Mutating an antibody Fv against a Gualtarvirus LysM domain-containing protein

The target is a LysM domain-containing protein from Gualtarvirus, and the sequence used may be just one domain of it: MKILLTDVILNTTIMVESNFIISAMSTDSGTAIRYHTGDDNSATTVVAEPIHYITNACNHEFRVYYVKPGDTLSEIAQVLGVSMSHLIKSNPNIVNPDRIYPMQVLKY

The starting binder is an antibody Fv: VH: EVQLVESGGGLVQPGRSLRLSCAASGFTFSDYDMHWVRQAPGKGLEWVSGIFAPSDNTGYADSVKGRFTISRDNAKNSLYLQMNSLRAEDTALYYCAKGPVINGIYRRIFDVWGQGTMVTVSS VL: DIQMTQSPSSVSASVGDRVTITCRATQGLFDEVAWYQQKPGKAPKLLIYAASKLQSGVPSRFSGSGSGTDFTLTISSLQPEDFATYYCQQGLFLPFTFGGGTKVEIK

Folding the sequences together gives this model.
Amino acid sequence: MKILLTDVILNTTIMVESNFIISAMSTDSGTAIRYHTGDDNSATTVVAEPIHYITNACNHEFRVYYVKPGDTLSEIAQVLGVSMSHLIKSNPNIVNPDRIYPMQVLKY
Amino acid sequence: EVQLVESGGGLVQPGRSLRLSCAASGFTFSDYDMHWVRQAPGKGLEWVSGIFAPSDNTGYADSVKGRFTISRDNAKNSLYLQMNSLRAEDTALYYCAKGPVINGIYRRIFDVWGQGTMVTVSS
Amino acid sequence: DIQMTQSPSSVSASVGDRVTITCRATQGLFDEVAWYQQKPGKAPKLLIYAASKLQSGVPSRFSGSGSGTDFTLTISSLQPEDFATYYCQQGLFLPFTFGGGTKVEIK
Repeated sequence: MKILLTDVILNTTIMVESNFIISAMSTDSGTAIRYHTGDDNSATTVVAEPIHYITNACNHEFRVYYVKPGDTLSEIAQVLGVSMSHLIKSNPNIVNPDRIYPMQVLKY
Repeated sequence: EVQLVESGGGLVQPGRSLRLSCAASGFTFSDYDMHWVRQAPGKGLEWVSGIFAPSDNTGYADSVKGRFTISRDNAKNSLYLQMNSLRAEDTALYYCAKGPVINGIYRRIFDVWGQGTMVTVSS
Repeated sequence: DIQMTQSPSSVSASVGDRVTITCRATQGLFDEVAWYQQKPGKAPKLLIYAASKLQSGVPSRFSGSGSGTDFTLTISSLQPEDFATYYCQQGLFLPFTFGGGTKVEIK
């Protein structure tokens, strides 16, 4: 899937394949991303879009949520736009839906 | 075969202006990032400014923002640095540098350098 | 701005020695670090890009490693022509920045 991003250095729209994105990090200067360029090479850029824009645009393949203090699964499901049952099914390691803890990683 | 030749340096008083030029040859000038990098006598390297292909957006070091302007004329294969309100701390050898394209990606590095042109800002 | 702290500032070494130079960034850079060699009176020369990729025409005794904030340039067997000053440079965040340099001298 192609993602439209605003390259900070070029100040223009660039197109990046979502399945080529290796990693991303939020910074004070924007979101730094690392991606495959082929032939065992990788490149990076900084984009103006916040990291959640990138994770949302990546759809289905690259969706993780880090549990925050005070979160519940139902609130997280509402924020992420998925059903509670989908969130539970995507995380088979959750035995009790009422017992989640900060920094726990949820797939969705 | 790729060559970058700087000119326009000299001795100037603080508060005055200079314009540096860089003549490029041996590559399709408009396809590549171009930069100015400076080195004060006996000191390290400092990136000053860049103009980035293909958008021609520009960037500047904090120490020169608002005083220096980078530009290029693709028809003349020439890069420019307009330096206004010069200060003693701008005294340096100014290099013109080219950024590469590697596997279709612009890298923010300097693969070819000129010889430099000396700017001395002194009373 | 990203500070690049280079160490040591100088090293005294003999021909044949292994020389290791480090560069530490104040921000994660993935692999967007380059290394340059500069001899007196000459322009810098690109040696390594993307932390570990050898630039064309550079001898294989030069190598780079690292990611994130910590980066290393290694000369596996120092040659007479390798006595120079070496700089790291980050190319991810504006403004682009260099390390302070490491002078490699004959012992």

The site combines a loop at target Val8 to Leu10, the strand residues Asn11 and Thr12, and a mostly strand surface running through Ser23 to Ser29, Ala32 to Arg34, Thr37 and Asn41 to Val46. Numbering is sequential along each chain, so it may differ from standard antibody schemes. Binder residues are labelled VH or VL, and all others belong to the target. Every structure and binding effect here is computed, not measured.

At the start, CDR-H2 lies along Ile9 to Asn11, CDR-H3 reaches Ile9, Thr37, Ser42 and Ala43, and VL covers the region around Met25, Arg34 and Thr44. Each trial mutates the incumbent, the best design so far, and is compared with it.

Trial 1 changes VH asparagine 57 to leucine, in CDR-H2, and is predicted to impair binding. The asparagine hydrogen bonds to the Ile9 backbone while resting against Leu10 and Asn11. Leucine keeps the packing but has no polar group to make that bond, and nearby VH Ser55 also loses its bond to the Leu10 backbone. Similar bulk seems a poor substitute for the amide.

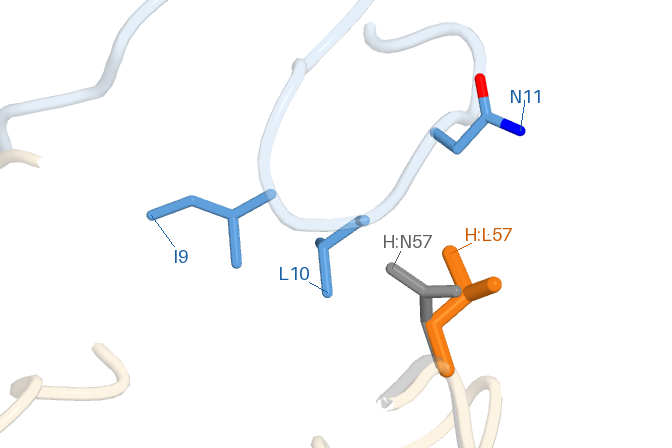
VH asparagine 57 to leucine near Ile9, Leu10 and Asn11, with the old binder overlaid on the new pose, the old side chain gray, the new one orange and target residues blue. Each close-up shows one of several predicted models, with close polar atoms joined by dashes; the text goes by what most predictions agree on, which may be fewer bonds.

Trial 2 takes VH asparagine 57 to aspartate, which underperforms badly in silico. No reliable pose emerges, so there are no new contacts to read. Aspartate has nearly the same shape but carries a negative charge and cannot normally donate a hydrogen bond. If the asparagine donates to the Ile9 carbonyl, that would account for the loss.

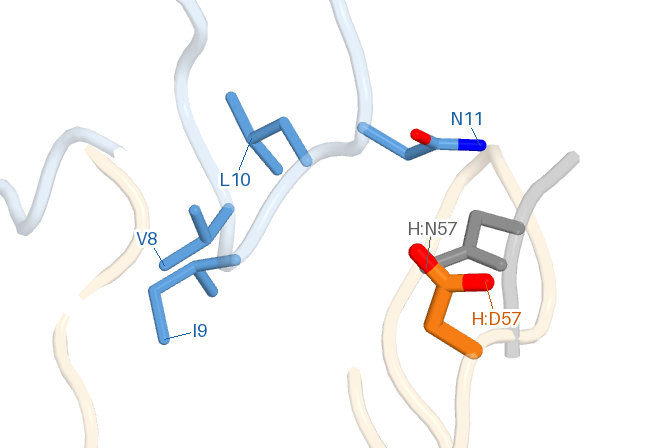
VH asparagine 57 to aspartate, with target Val8 to Asn11.

In trial 3, VH proline 54 to valine is predicted to improve binding. Either residue sits against Leu10, but with valine, VH Phe52 also reaches Leu10 and VH Ser55 reaches Thr12, while VL Phe96 leaves Ile9. Removing proline's backbone constraint may let CDR-H2 settle more closely while keeping a hydrophobic side chain at Leu10. This design becomes the incumbent.

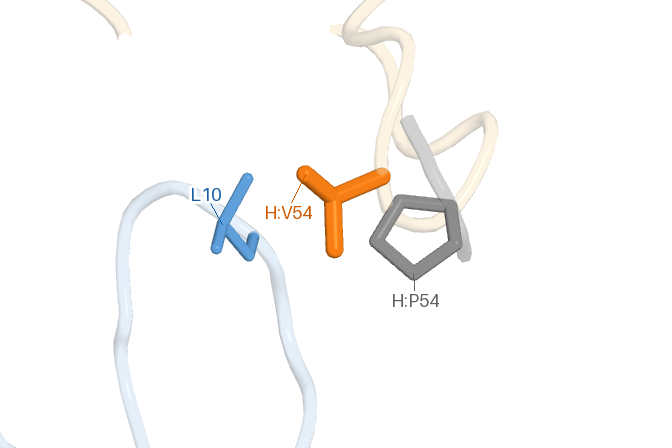
VH proline 54 to valine beside Leu10.

Trial 4 adds VH threonine 58 to isoleucine, and the result outperforms the incumbent in silico. Neither side chain at this CDR-H2 position touches the target consistently. Elsewhere, VH Arg108 gains a hydrogen bond to Thr44, while packing is lost between VL Glu32 and Thr44 and between VL Phe93 and Ala32. The effect looks indirect, and the contacts do not establish its cause. VH Ile58 is carried forward along with VH Val54.

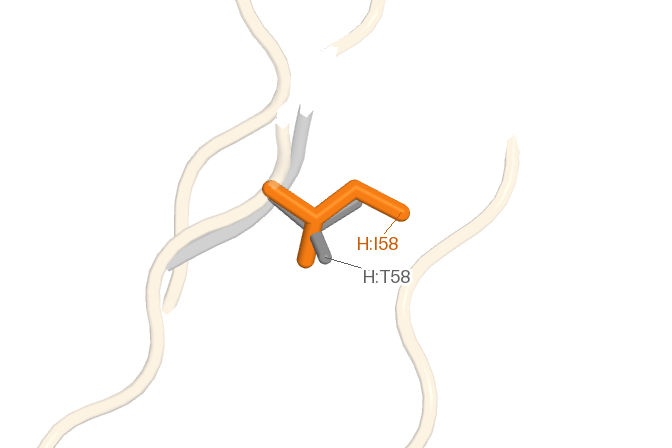
VH threonine 58 to isoleucine, the old binder overlaid on the new pose, with no target residue near enough to draw.

A large impairment of binding is predicted for trial 5, VH serine 55 to threonine. Threonine keeps the bond to the Leu10 backbone and the contacts with Leu10 and Thr12. However, VH Phe52 leaves Leu10, VH Ile105 leaves Thr37, and VH Arg107 loses its bond to the Ser42 backbone. VL gains some packing at Thr44 and Ile9. Perhaps the extra methyl group fits only at the expense of other VH contacts.

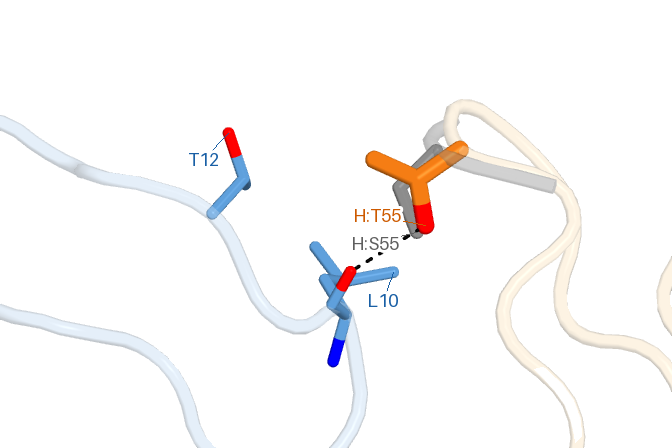
VH serine 55 to threonine, with Leu10 and Thr12.

Trial 6 turns to CDR-L1 with VL phenylalanine 30 to histidine, and it underperforms by a wide margin in silico. The phenyl ring lies across Ser23, Met25, Ala32, Ile33, Arg34 and Thr44, whereas the histidine variant cannot be placed with confidence. A smaller, more polar ring is probably ill suited to covering this patch, aromatic though it is.

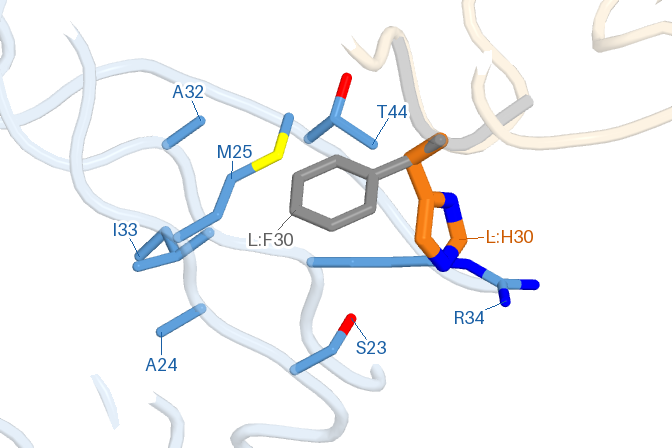
VL phenylalanine 30 to histidine, overlaid on the earlier pose among target residues including Met25, Ala32, Arg34 and Thr44.

VH arginine 108 to leucine, in CDR-H3, is trial 7 and is predicted to impair binding severely. In the incumbent, arginine touches Ile9 and hydrogen bonds to both the backbone and the side chain of Thr44. Leucine retains only the Ile9 contact, although VL Glu32 regains its packing against Thr44. The arginine's polar tip is the likely missing piece.

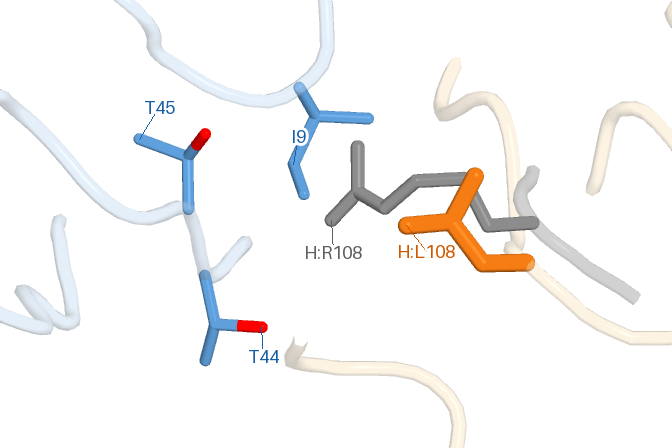
VH arginine 108 to leucine, with Ile9, Thr44 and Thr45.

Trial 8 swaps VH isoleucine 105 to leucine, also in CDR-H3, and strongly underperforms in silico. Isoleucine rests against Thr37, and leucine keeps that contact while adding Ala43. The contacts do not explain the drop, a reminder that touching more of the target need not mean a better design.

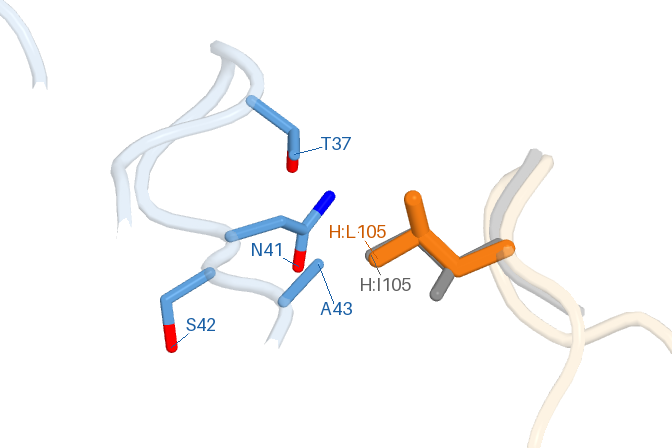
VH isoleucine 105 to leucine, with Thr37 and Asn41 to Ala43.

For trial 9, VL phenylalanine 93 to aspartate in CDR-L3, the prediction is impaired binding. The ring covers Thr27, Ser29 and Val46. Aspartate stays against Val46 and forms a hydrogen bond to Ser29, but gives up Thr27. VH Arg108 also loses its bonds to Thr44 and VH Ser55 leaves Thr12. The new bond and some added VL packing at Ala32 and Thr44 apparently fail to cover those losses.

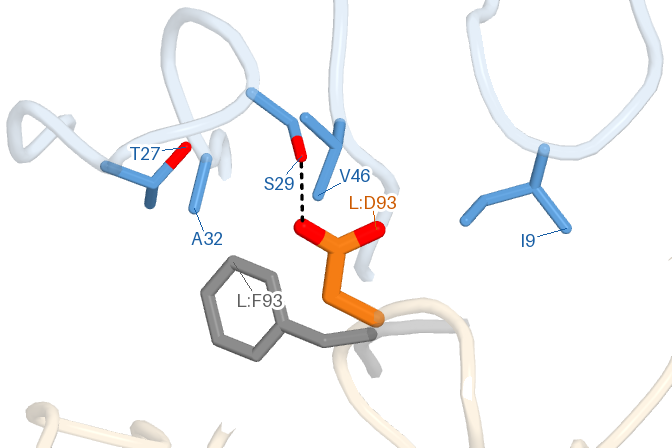
VL phenylalanine 93 to aspartate, with nearby residues including Thr27, Ser29 and Val46.

Trial 10, VH phenylalanine 52 to asparagine, underperforms heavily in silico. This CDR-H2 ring nestles against Ile9 and Leu10, and without it the modelled pose is unreliable. A small amide is presumably a poor partner for such aliphatic side chains.

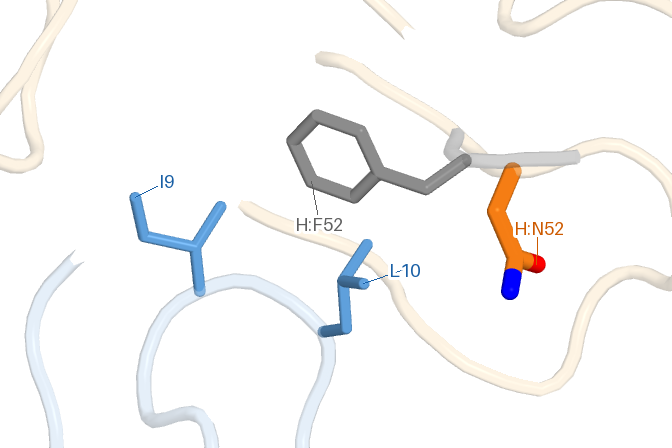
VH phenylalanine 52 to asparagine, overlaid on the earlier pose beside Ile9 and Leu10.

With trial 11, VH asparagine 57 to isoleucine, binding is predicted to be greatly impaired. The position of the Fv again becomes uncertain. Like leucine, isoleucine cannot make the side-chain bond to the Ile9 backbone, and its branching close to the main chain may be an additional burden.

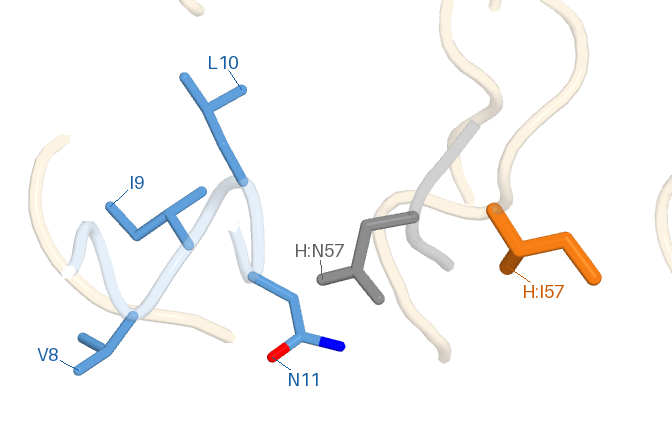
VH asparagine 57 to isoleucine, with target Val8 to Asn11.

Trial 12 reverts VH valine 54 to proline and underperforms in silico. Proline still touches Leu10, but the contacts of VH Phe52 with Leu10 and VH Ser55 with Thr12 disappear, as does the VH Arg108 bond to the Thr44 backbone. This largely mirrors trial 3 and shows that valine's predicted advantage holds with VH Ile58 present.

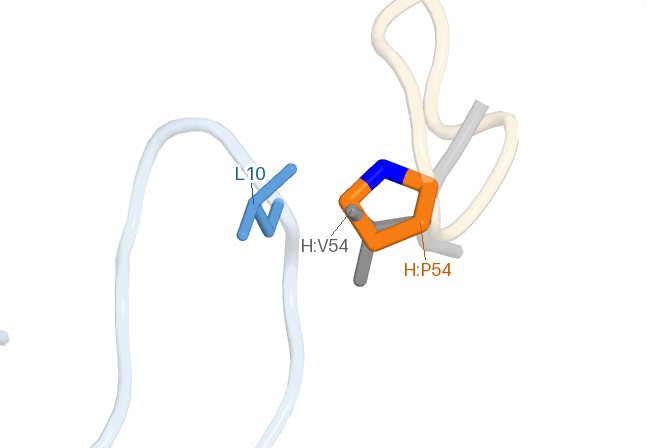
VH valine 54 to proline beside Leu10.

In trial 13, VL phenylalanine 30 to threonine is predicted to impair binding sharply. Threonine touches and hydrogen bonds to Thr44 but leaves the rest of the ring's patch, and the pose shifts. VL Glu32 and VL Phe96 gain contacts, while VH Asn103 loses its bond to Asn41 and VH Arg108 its bond to the Thr44 backbone. Together with the histidine result, this suggests that a broad hydrophobic ring here anchors the Fv.

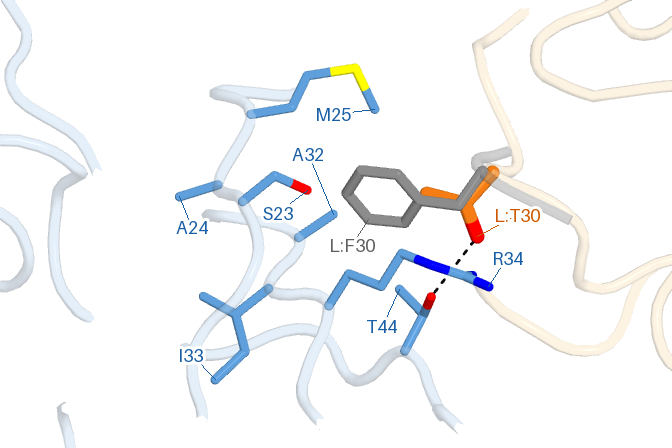
VL phenylalanine 30 to threonine, among target residues including Met25, Ala32, Arg34 and Thr44.

Trial 14 shortens VL leucine 92 to valine, in CDR-L3, and the variant markedly underperforms in silico. Leucine spans Thr44, Thr45 and Val46, but valine reaches only Thr44. CDR-H3 also loses contacts with Asn41, Ile9 and the Thr44 backbone. Hydrophobicity alone seems insufficient without the length to lie along this strand.

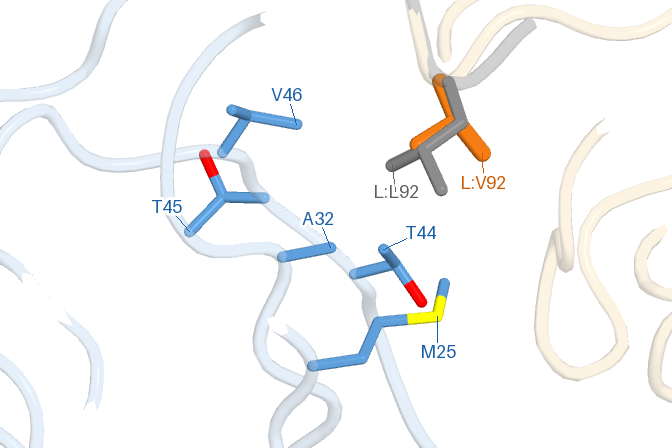
VL leucine 92 to valine, with nearby residues including Thr44, Thr45 and Val46.

Trial 15 mutates VH asparagine 57 to valine, for a large predicted impairment of binding. Valine touches only Leu10, giving up Asn11 and the bond to the Ile9 backbone. VH Ser55 also loses its hold on Leu10 and Thr12, so a short, branched side chain here appears to loosen the surrounding loop.

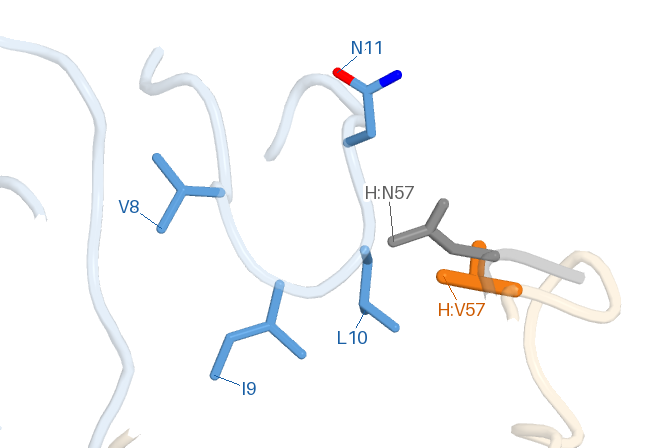
VH asparagine 57 to valine, with target Val8 to Asn11.

VL leucine 29 to glutamine, in trial 16, performs about level with the incumbent in silico. This CDR-L1 leucine only grazes Met25, and glutamine makes no persistent contact, so there is probably little to lose. The mutation is not carried forward.

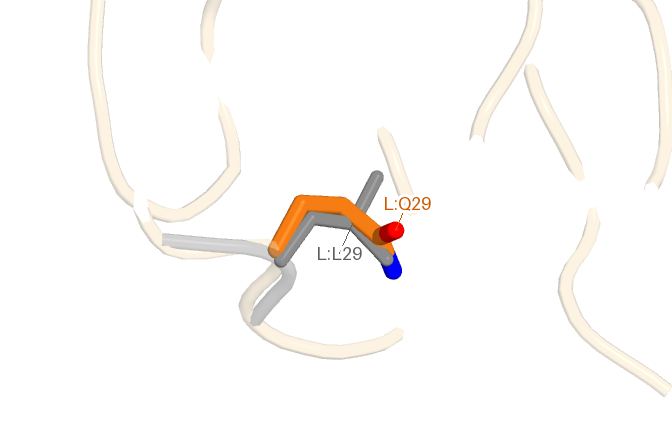
VL leucine 29 to glutamine, with no target residue near enough to draw.

Trial 17 changes VH asparagine 57 to tyrosine and is predicted to impair binding. The ring keeps contact with Leu10 and Asn11, but the bond to the Ile9 backbone is gone. Tyrosine and leucine, which retain that packing, cost less than valine, isoleucine or aspartate, yet none matches asparagine.

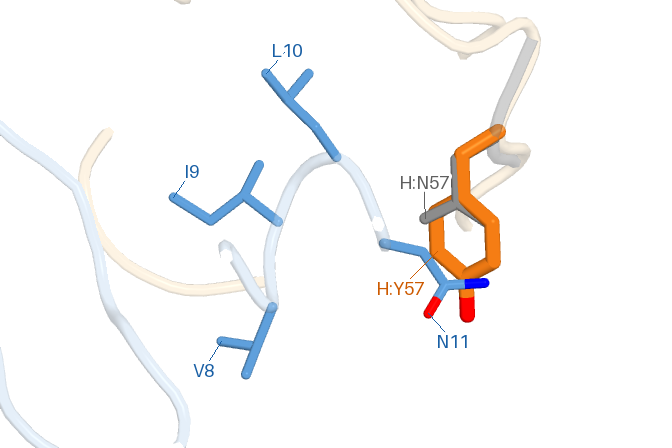
VH asparagine 57 to tyrosine, with target Val8 to Asn11.

The best design overall is the incumbent from trial 4, carrying VH proline 54 to valine and VH threonine 58 to isoleucine. It outperforms the start by a wide margin in silico, and its interface is predicted with confidence: VH: EVQLVESGGGLVQPGRSLRLSCAASGFTFSDYDMHWVRQAPGKGLEWVSGIFAVSDNIGYADSVKGRFTISRDNAKNSLYLQMNSLRAEDTALYYCAKGPVINGIYRRIFDVWGQGTMVTVSS VL: DIQMTQSPSSVSASVGDRVTITCRATQGLFDEVAWYQQKPGKAPKLLIYAASKLQSGVPSRFSGSGSGTDFTLTISSLQPEDFATYYCQQGLFLPFTFGGGTKVEIK

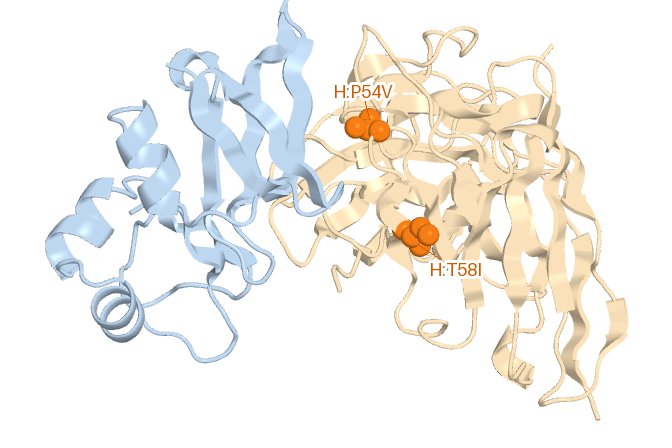
The whole final complex, with the target pale blue, the binder pale orange and the side chains that differ from the start as orange spheres.

Around target Ile9 to Thr12, the predictions favor hydrophobic cover combined with hydrogen bonds to the backbone. That means a ring at VH 52, valine over proline at VH 54, a small serine at VH 55 and the asparagine amide at VH 57. Isoleucine is preferred at VH 58 and VH 105, though the contacts do not say why.

On the strand surface, they favor phenylalanine at VL 30 over the Met25 patch, leucine's reach at VL 92 along Thr44 to Val46, phenylalanine at VL 93, and arginine at VH 108 to bond with Thr44. The salt bridge from VL Asp31 to Arg34 and the hydrogen bonds from VL Glu32, VH Asn103 and VH Arg107 are present but were not tested directly, while VL 29 tolerates glutamine. The predictions argue against trading the contacting phenylalanines for smaller polar residues, replacing hydrogen-bonding side chains with hydrophobic ones, or assuming that a conservative swap is harmless.